A methionine near the end of a helix was the landmark of this site on bacterial homoserine dehydrogenase, lying in a hydrophobic patch covered by a 63-residue helical minibinder. All structures and changes in binding described here were computed, and none was measured at the bench.

Target: MKQVTVLLIGLGRMGSRFFDKFVEIGEERVKIVGVCELNEQNPKVLEAKKRNIPLYPSYKEALTDLHESVDIILDTSNISEVKRDIRELLSRQNNQHSVLLPMVADYLLWYMLPNAEEIPQDHTDIGY

Starting binder: SEEELIEAGKDLKREMREEGYFDGDEDDDEKAFDAALRLAAKMMAISDVSPERALEKFKRFLN

That methionine, target Met112, was surrounded by side chains from the binder's second and third helices. From the second, Leu39 and Met43 reached target Phe22 and Leu109, while from the third, Phe58 and Phe61 lay against target Tyr107 and Tyr111.

## Design 1: A32S

A32S, applied to the starting binder, yielded equivalent predicted binding and was not kept. Binder Ala32, in the second helix, rested against target Pro102. Serine preserved that contact and added a hydrogen bond to the backbone of target Leu100, which perhaps only repaid the cost of taking its hydroxyl out of water.

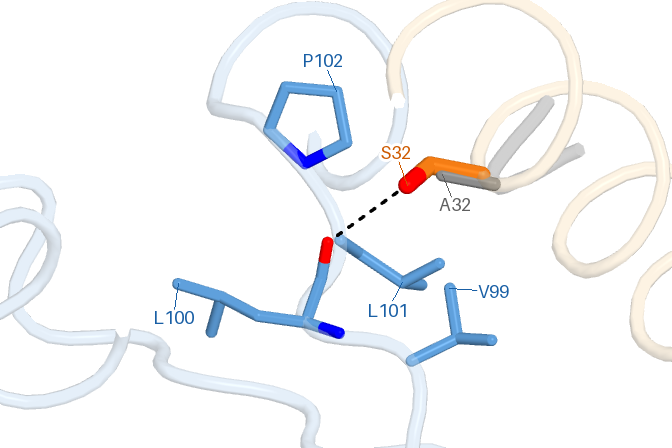
A32S beside target Leu100 and Pro102, with the old side chain in gray, the new one in orange and target residues in blue. Dashes in these pictures mark polar contacts in a single prediction; only those that persist from model to model count as bonds in the text.

## Design 2: A32Y

With A32Y, the modelled association seemed to deteriorate. The binder could no longer be placed reliably, so the new contacts were unknown. A phenol ring was probably too large for the space alanine had occupied beside target Pro102.

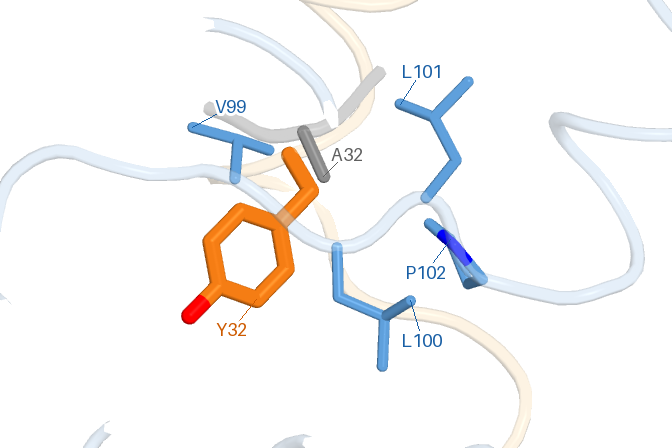
A32Y with target Val99 through Pro102.

## Design 3: A32L

Following A32L, the target was predicted to be bound worse than by the running best. Leucine might have suited target Pro102 chemically, yet no dependable pose emerged, suggesting that size mattered more here than hydrophobicity.

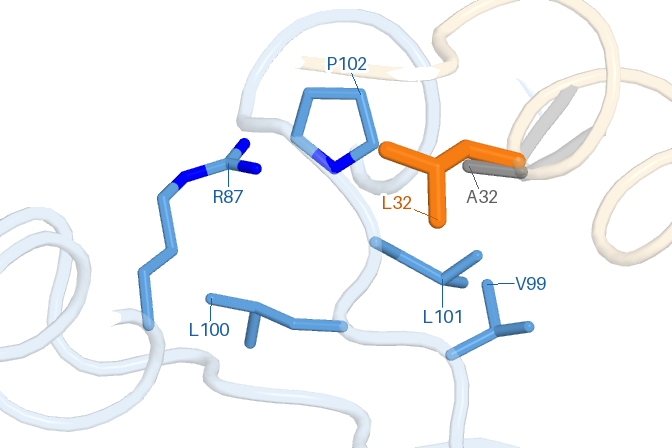
A32L with target Arg87, Leu101 and Pro102.

## Design 4: D29V+L39D+A40F

In predicted binding, D29V+L39D+A40F was a step backward, and its pose was uncertain. In the binder's second helix, Asp29 had lacked a steady partner, Leu39 had nestled among target Phe22, Val30, Ile72 and Leu109, and Ala40 had touched target Met112. Burying a carboxylate in the leucine's pocket was a likely penalty, although the replacements could not be judged separately.

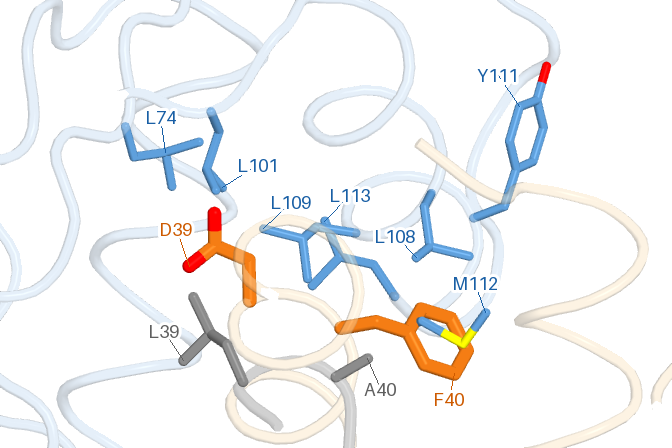
L39D and A40F laid onto the earlier pose, with target Leu108, Leu109 and Met112.

## Design 5: I46F

I46F yielded a binder predicted to match the running best, which stayed unchanged. At the end of the binder's second helix, Ile46 had leaned on target Glu24 and Ile25. Phenylalanine met target Ile25 and Arg29, and its backbone hydrogen-bonded to target Lys21. This edge of the site apparently had room for a ring without rewarding it.

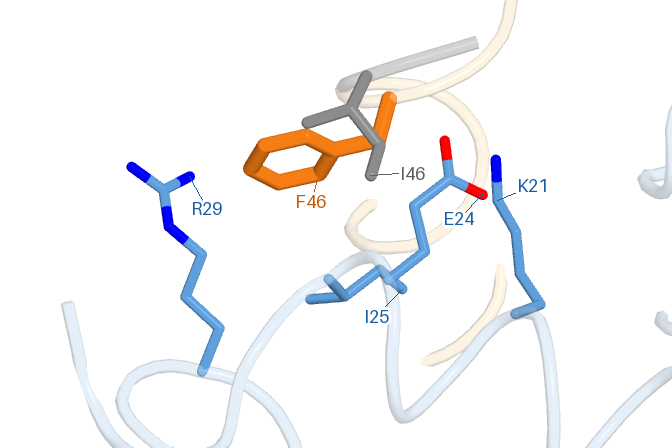
I46F with target Lys21, Glu24, Ile25 and Arg29.

## Design 6: A32M

With A32M, the computed association seemed to weaken, and the binder's placement became doubtful. Even a flexible, unbranched chain appeared too much for the alanine's niche against target Pro102.

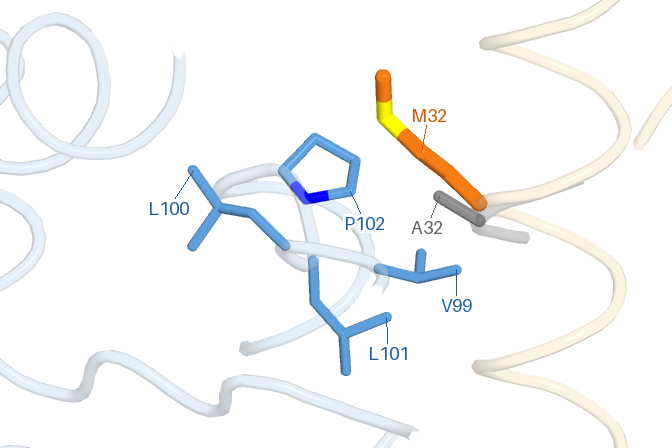
A32M beside target Leu100, Leu101 and Pro102.

## Design 7: K42Q

Following K42Q, the target was expected to be bound about as well as before, and the replacement was dropped. Binder Lys42, in the second helix, had lain along target Val4, Arg29 and Val30 and hydrogen-bonded to the backbone of target Lys2. Glutamine did much the same, exchanging target Val4 for Met1, so the positive charge seemed dispensable.

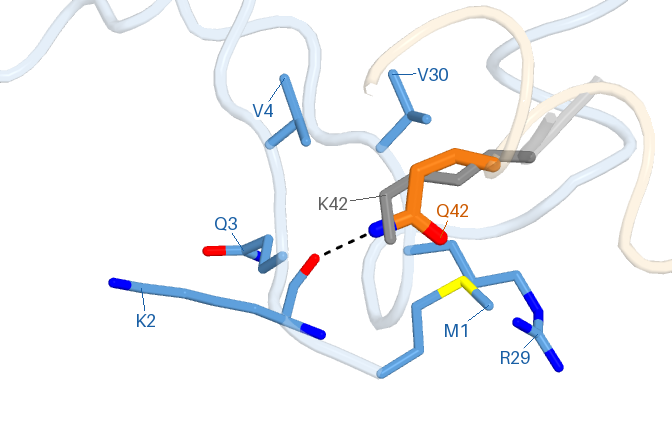
K42Q with target Met1, Lys2, Val4, Arg29 and Val30.

## Design 8: A35I+L39Y+I46N

In modelled binding, A35I+L39Y+I46N fell behind the running best. Binder Ala35 and Leu39 had shared target Ile72, while binder Ile46 had covered target Ile25. The larger side chains may have crowded the hydrophobic patch, or asparagine may have given up useful nonpolar contact, but there was no trustworthy pose to consult.

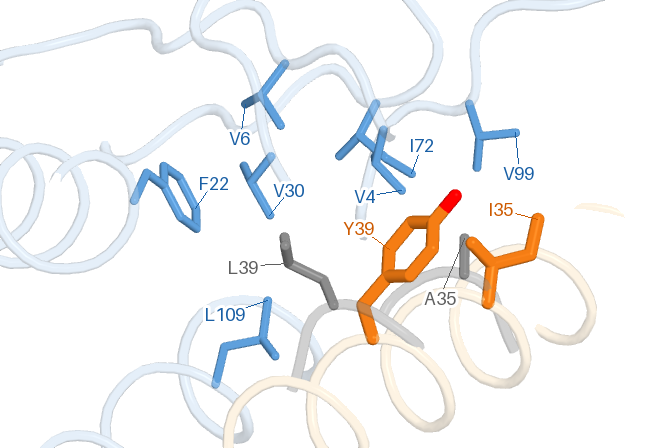
L39Y and A35I with target Phe22, Val30, Ile72 and Leu109.

## Design 9: F58M

F58M yielded a looser predicted binder with no settled orientation. From the binder's third helix, Phe58 had fitted against target Val104, Tyr107, Leu108 and Tyr111. Methionine, slimmer and more mobile, probably filled that space less well.

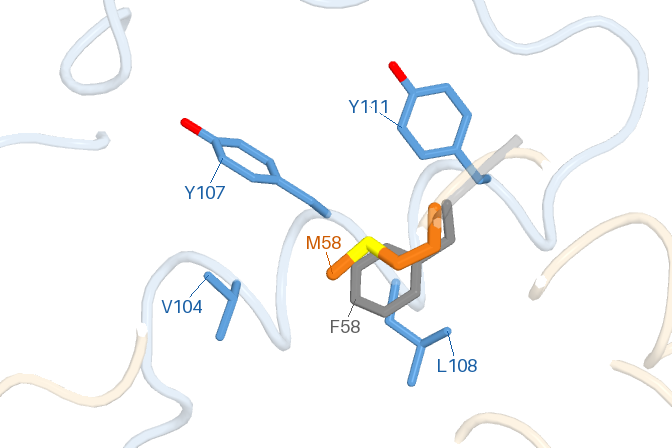
F58M with target Val104, Tyr107, Leu108 and Tyr111.

## Design 10: A54I

With A54I, the predicted association seemed to deteriorate. Binder Ala54, in the third helix, had sat against target Met112, and the variant could not be positioned with confidence. Isoleucine branches right beside the backbone, which may have been awkward at such close quarters.

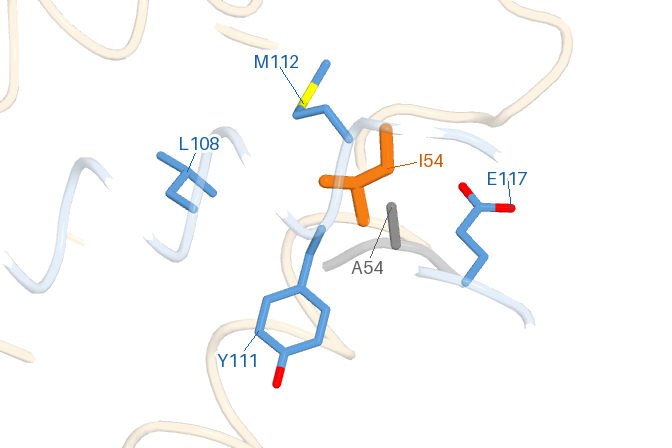
A54I with target Leu108, Tyr111 and Met112.

## Design 11: F58L

Following F58L, the target was predicted to be bound about as well as by the running best, still the starting design. Leucine retained target Tyr107, Leu108 and Tyr111 but lost Val104, which the binder's own Phe22 picked up. Aromaticity thus seemed optional, and leucine's branched tip perhaps imitated the ring better than methionine had.

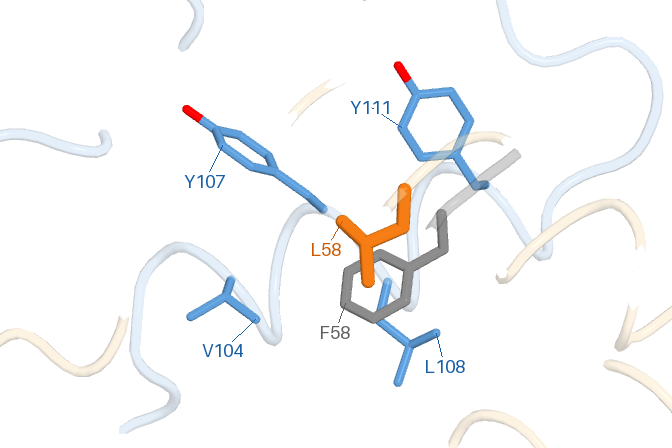
F58L beside target Val104, Tyr107, Leu108 and Tyr111.

## Design 12: K42M

In predicted binding, K42M was an improvement, and it became the running best. Methionine gave up the hydrogen bond to target Lys2 but stayed against target Val4, Arg29 and Val30. Elsewhere, binder Glu2 gained a salt bridge to target Arg29, and binder Ile46 and Ser47 engaged target Lys21. Since glutamine had also removed the charge without benefit, the gain plausibly came from placing a nonpolar chain beside the valines.

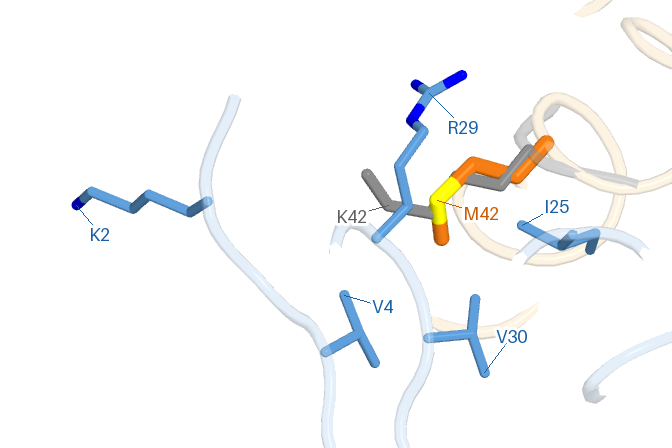
K42M with target Lys2, Val4, Arg29 and Val30.

## Design 13: A32I

A32I, applied to the K42M binder, yielded a far looser predicted binder with an unresolved pose. Binder Ala32 had been tucked against target Leu101 and Pro102, and this loop again seemed to leave no room for bulk.

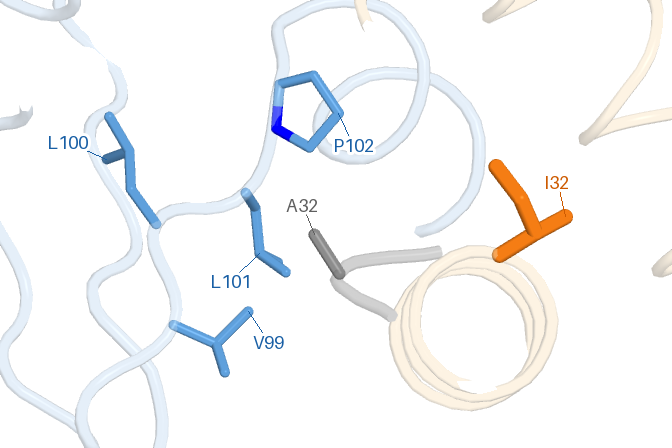
A32I laid onto the earlier pose, with target Val99 through Pro102.

## Design 14: A35F

With A35F, the modelled association seemed to deteriorate sharply. Binder Ala35 had faced target Ile72 about one helical turn beyond binder Ala32. No reliable complex emerged, but a ring there could have propped the second helix away from the target.

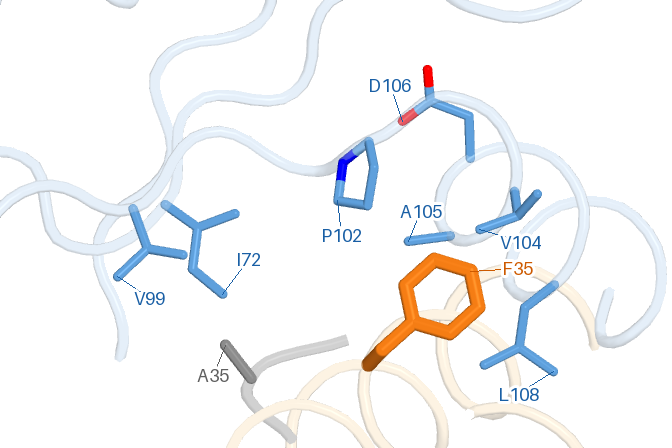
A35F laid onto the earlier pose, with target Ile72, Val99 and Ala105.

## Design 15: L39Y+I46F+S47E

Following L39Y+I46F+S47E, the target was expected to be bound far worse than by the running best, and the geometry was uncertain. I46F alone had been tolerated earlier, which cast suspicion on its companions. Tyrosine may have overfilled the leucine's pocket by target Phe22, while glutamate in the binder's loop replaced a serine that had hydrogen-bonded to target Lys21.

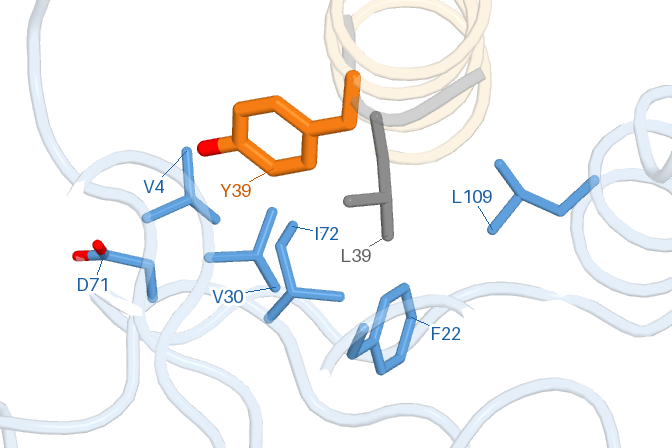
L39Y with target Phe22, Val30, Ile72 and Leu109.

## Design 16: L37I

In computed binding, L37I improved on the running best and was carried forward with K42M. Binder Leu37, in the second helix, had pressed against target Leu108, which isoleucine only grazed. Binder Phe33 gained target Val104, but other contacts lapsed, including that of binder Leu39 with target Ile72. These changes did not clearly explain the gain.

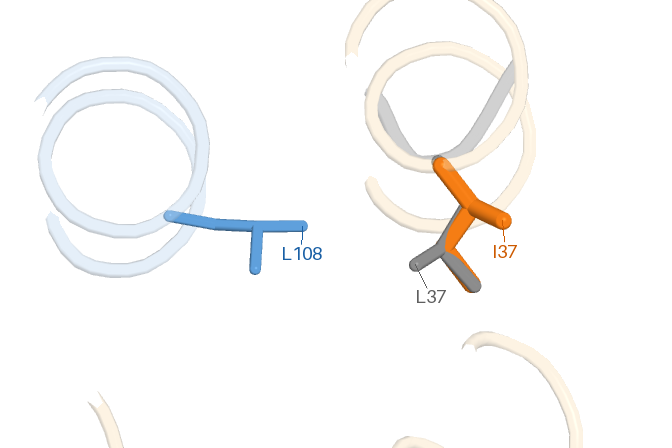
L37I beside target Leu108.

## Design 17: L39M+A40F+M43L

L39M+A40F+M43L yielded a much looser predicted binder that could not be placed securely. Binder Leu39 and Met43 had both reached target Phe22 and Leu109, while binder Ala40 had skimmed target Leu108, Leu109 and Met112. All the replacements were hydrophobic, so the trouble was probably shape, though no single one could be blamed.

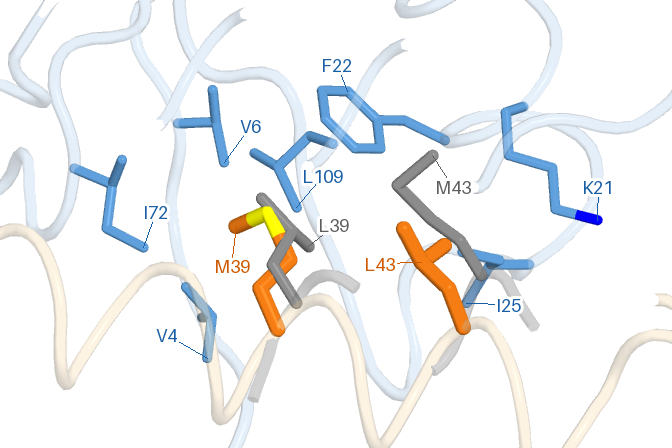
M43L and L39M with target Lys21, Phe22, Ile25 and Leu109.

## Design 18: L12K+K31R+K57A

With L12K+K31R+K57A, the computed association seemed to weaken greatly, leaving no credible pose. Binder Leu12 in the first helix and Lys31 in the second had only brushed target Leu108 and Val99, respectively, while binder Lys57 in the third had lain against target Tyr111. A charge at position 12 might have disturbed the binder's own fold, but the contacts alone left the cause open.

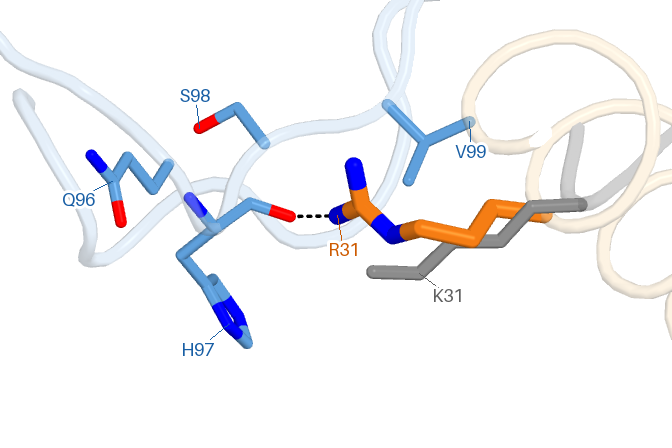
K31R with target Gln96 through Val99.

## Design 19: I46V+A54Q+F58Y

Following I46V+A54Q+F58Y, the target was predicted to be bound far better than by the running best, and all three replacements were kept. Binder Val46 retained target Glu24 and Ile25 but let go of Lys21. Binder Gln54 stayed against target Met112 and added hydrogen bonds to the backbone of target Tyr111 and Leu113. Binder Tyr58 kept the ring's contacts with target Tyr107, Leu108 and Tyr111 and hydrogen-bonded to the backbone of target Val104.

Adding backbone hydrogen bonds while preserving local packing was a plausible source of the gain, and glutamine lacks the early branch that may have hindered isoleucine at position 54. None of the three was tested alone, however, so the credit belonged to the set.

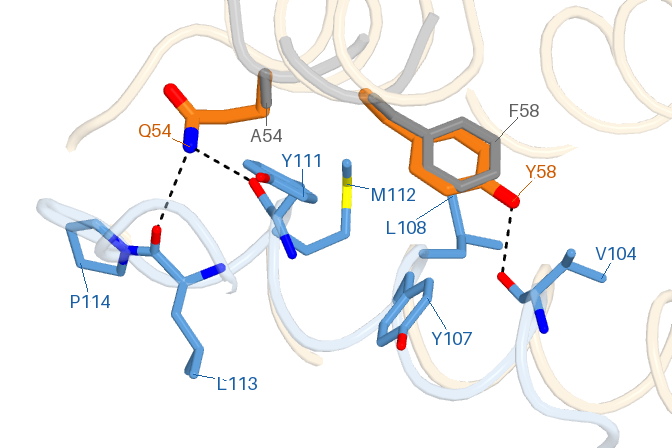
F58Y and A54Q with target Val104, Tyr111, Met112 and Leu113.

## What the predictions favored

The best design overall carried L37I+K42M+I46V+A54Q+F58Y. Its interface was modelled with confidence, and its predicted binding was far better than that of the starting design.

Final binder: SEEELIEAGKDLKREMREEGYFDGDEDDDEKAFDAAIRLAAMMMAVSDVSPERQLEKYKRFLN

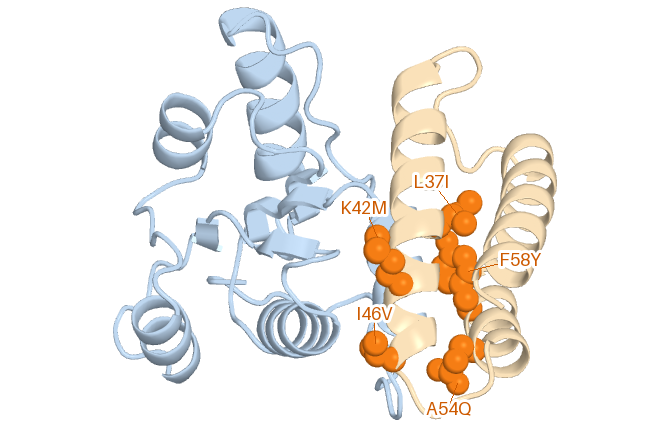
The final complex, with the target in pale blue, the binder in pale orange and the side chains changed from the start as orange spheres.

The predictions favored a closely fitted hydrophobic face on the binder's second helix. Leu39 and Met43 covered target Phe22 and Leu109, though they were only ever replaced in combinations. Methionine was preferred to lysine or glutamine at binder position 42, beside target Val4 and Val30, and isoleucine to leucine at 37. Binder position 46 accepted nonpolar side chains of different sizes. Around this core, binder Glu2 and Asp29 formed salt bridges with target Arg29 and Arg87, respectively.

On the third helix, the best combination paired packing with hydrogen bonds to the target's backbone, through binder Gln54 against target Met112 and binder Tyr58 against target Tyr107 and Tyr111. The predictions argued against isoleucine at binder position 54, methionine at 58, and combinations that put a charge or ring at 39 or a ring at 40. Most consistently, they favored small side chains where the second helix passed target Pro102 and Ile72: alanine or serine at binder position 32, and alanine at 35.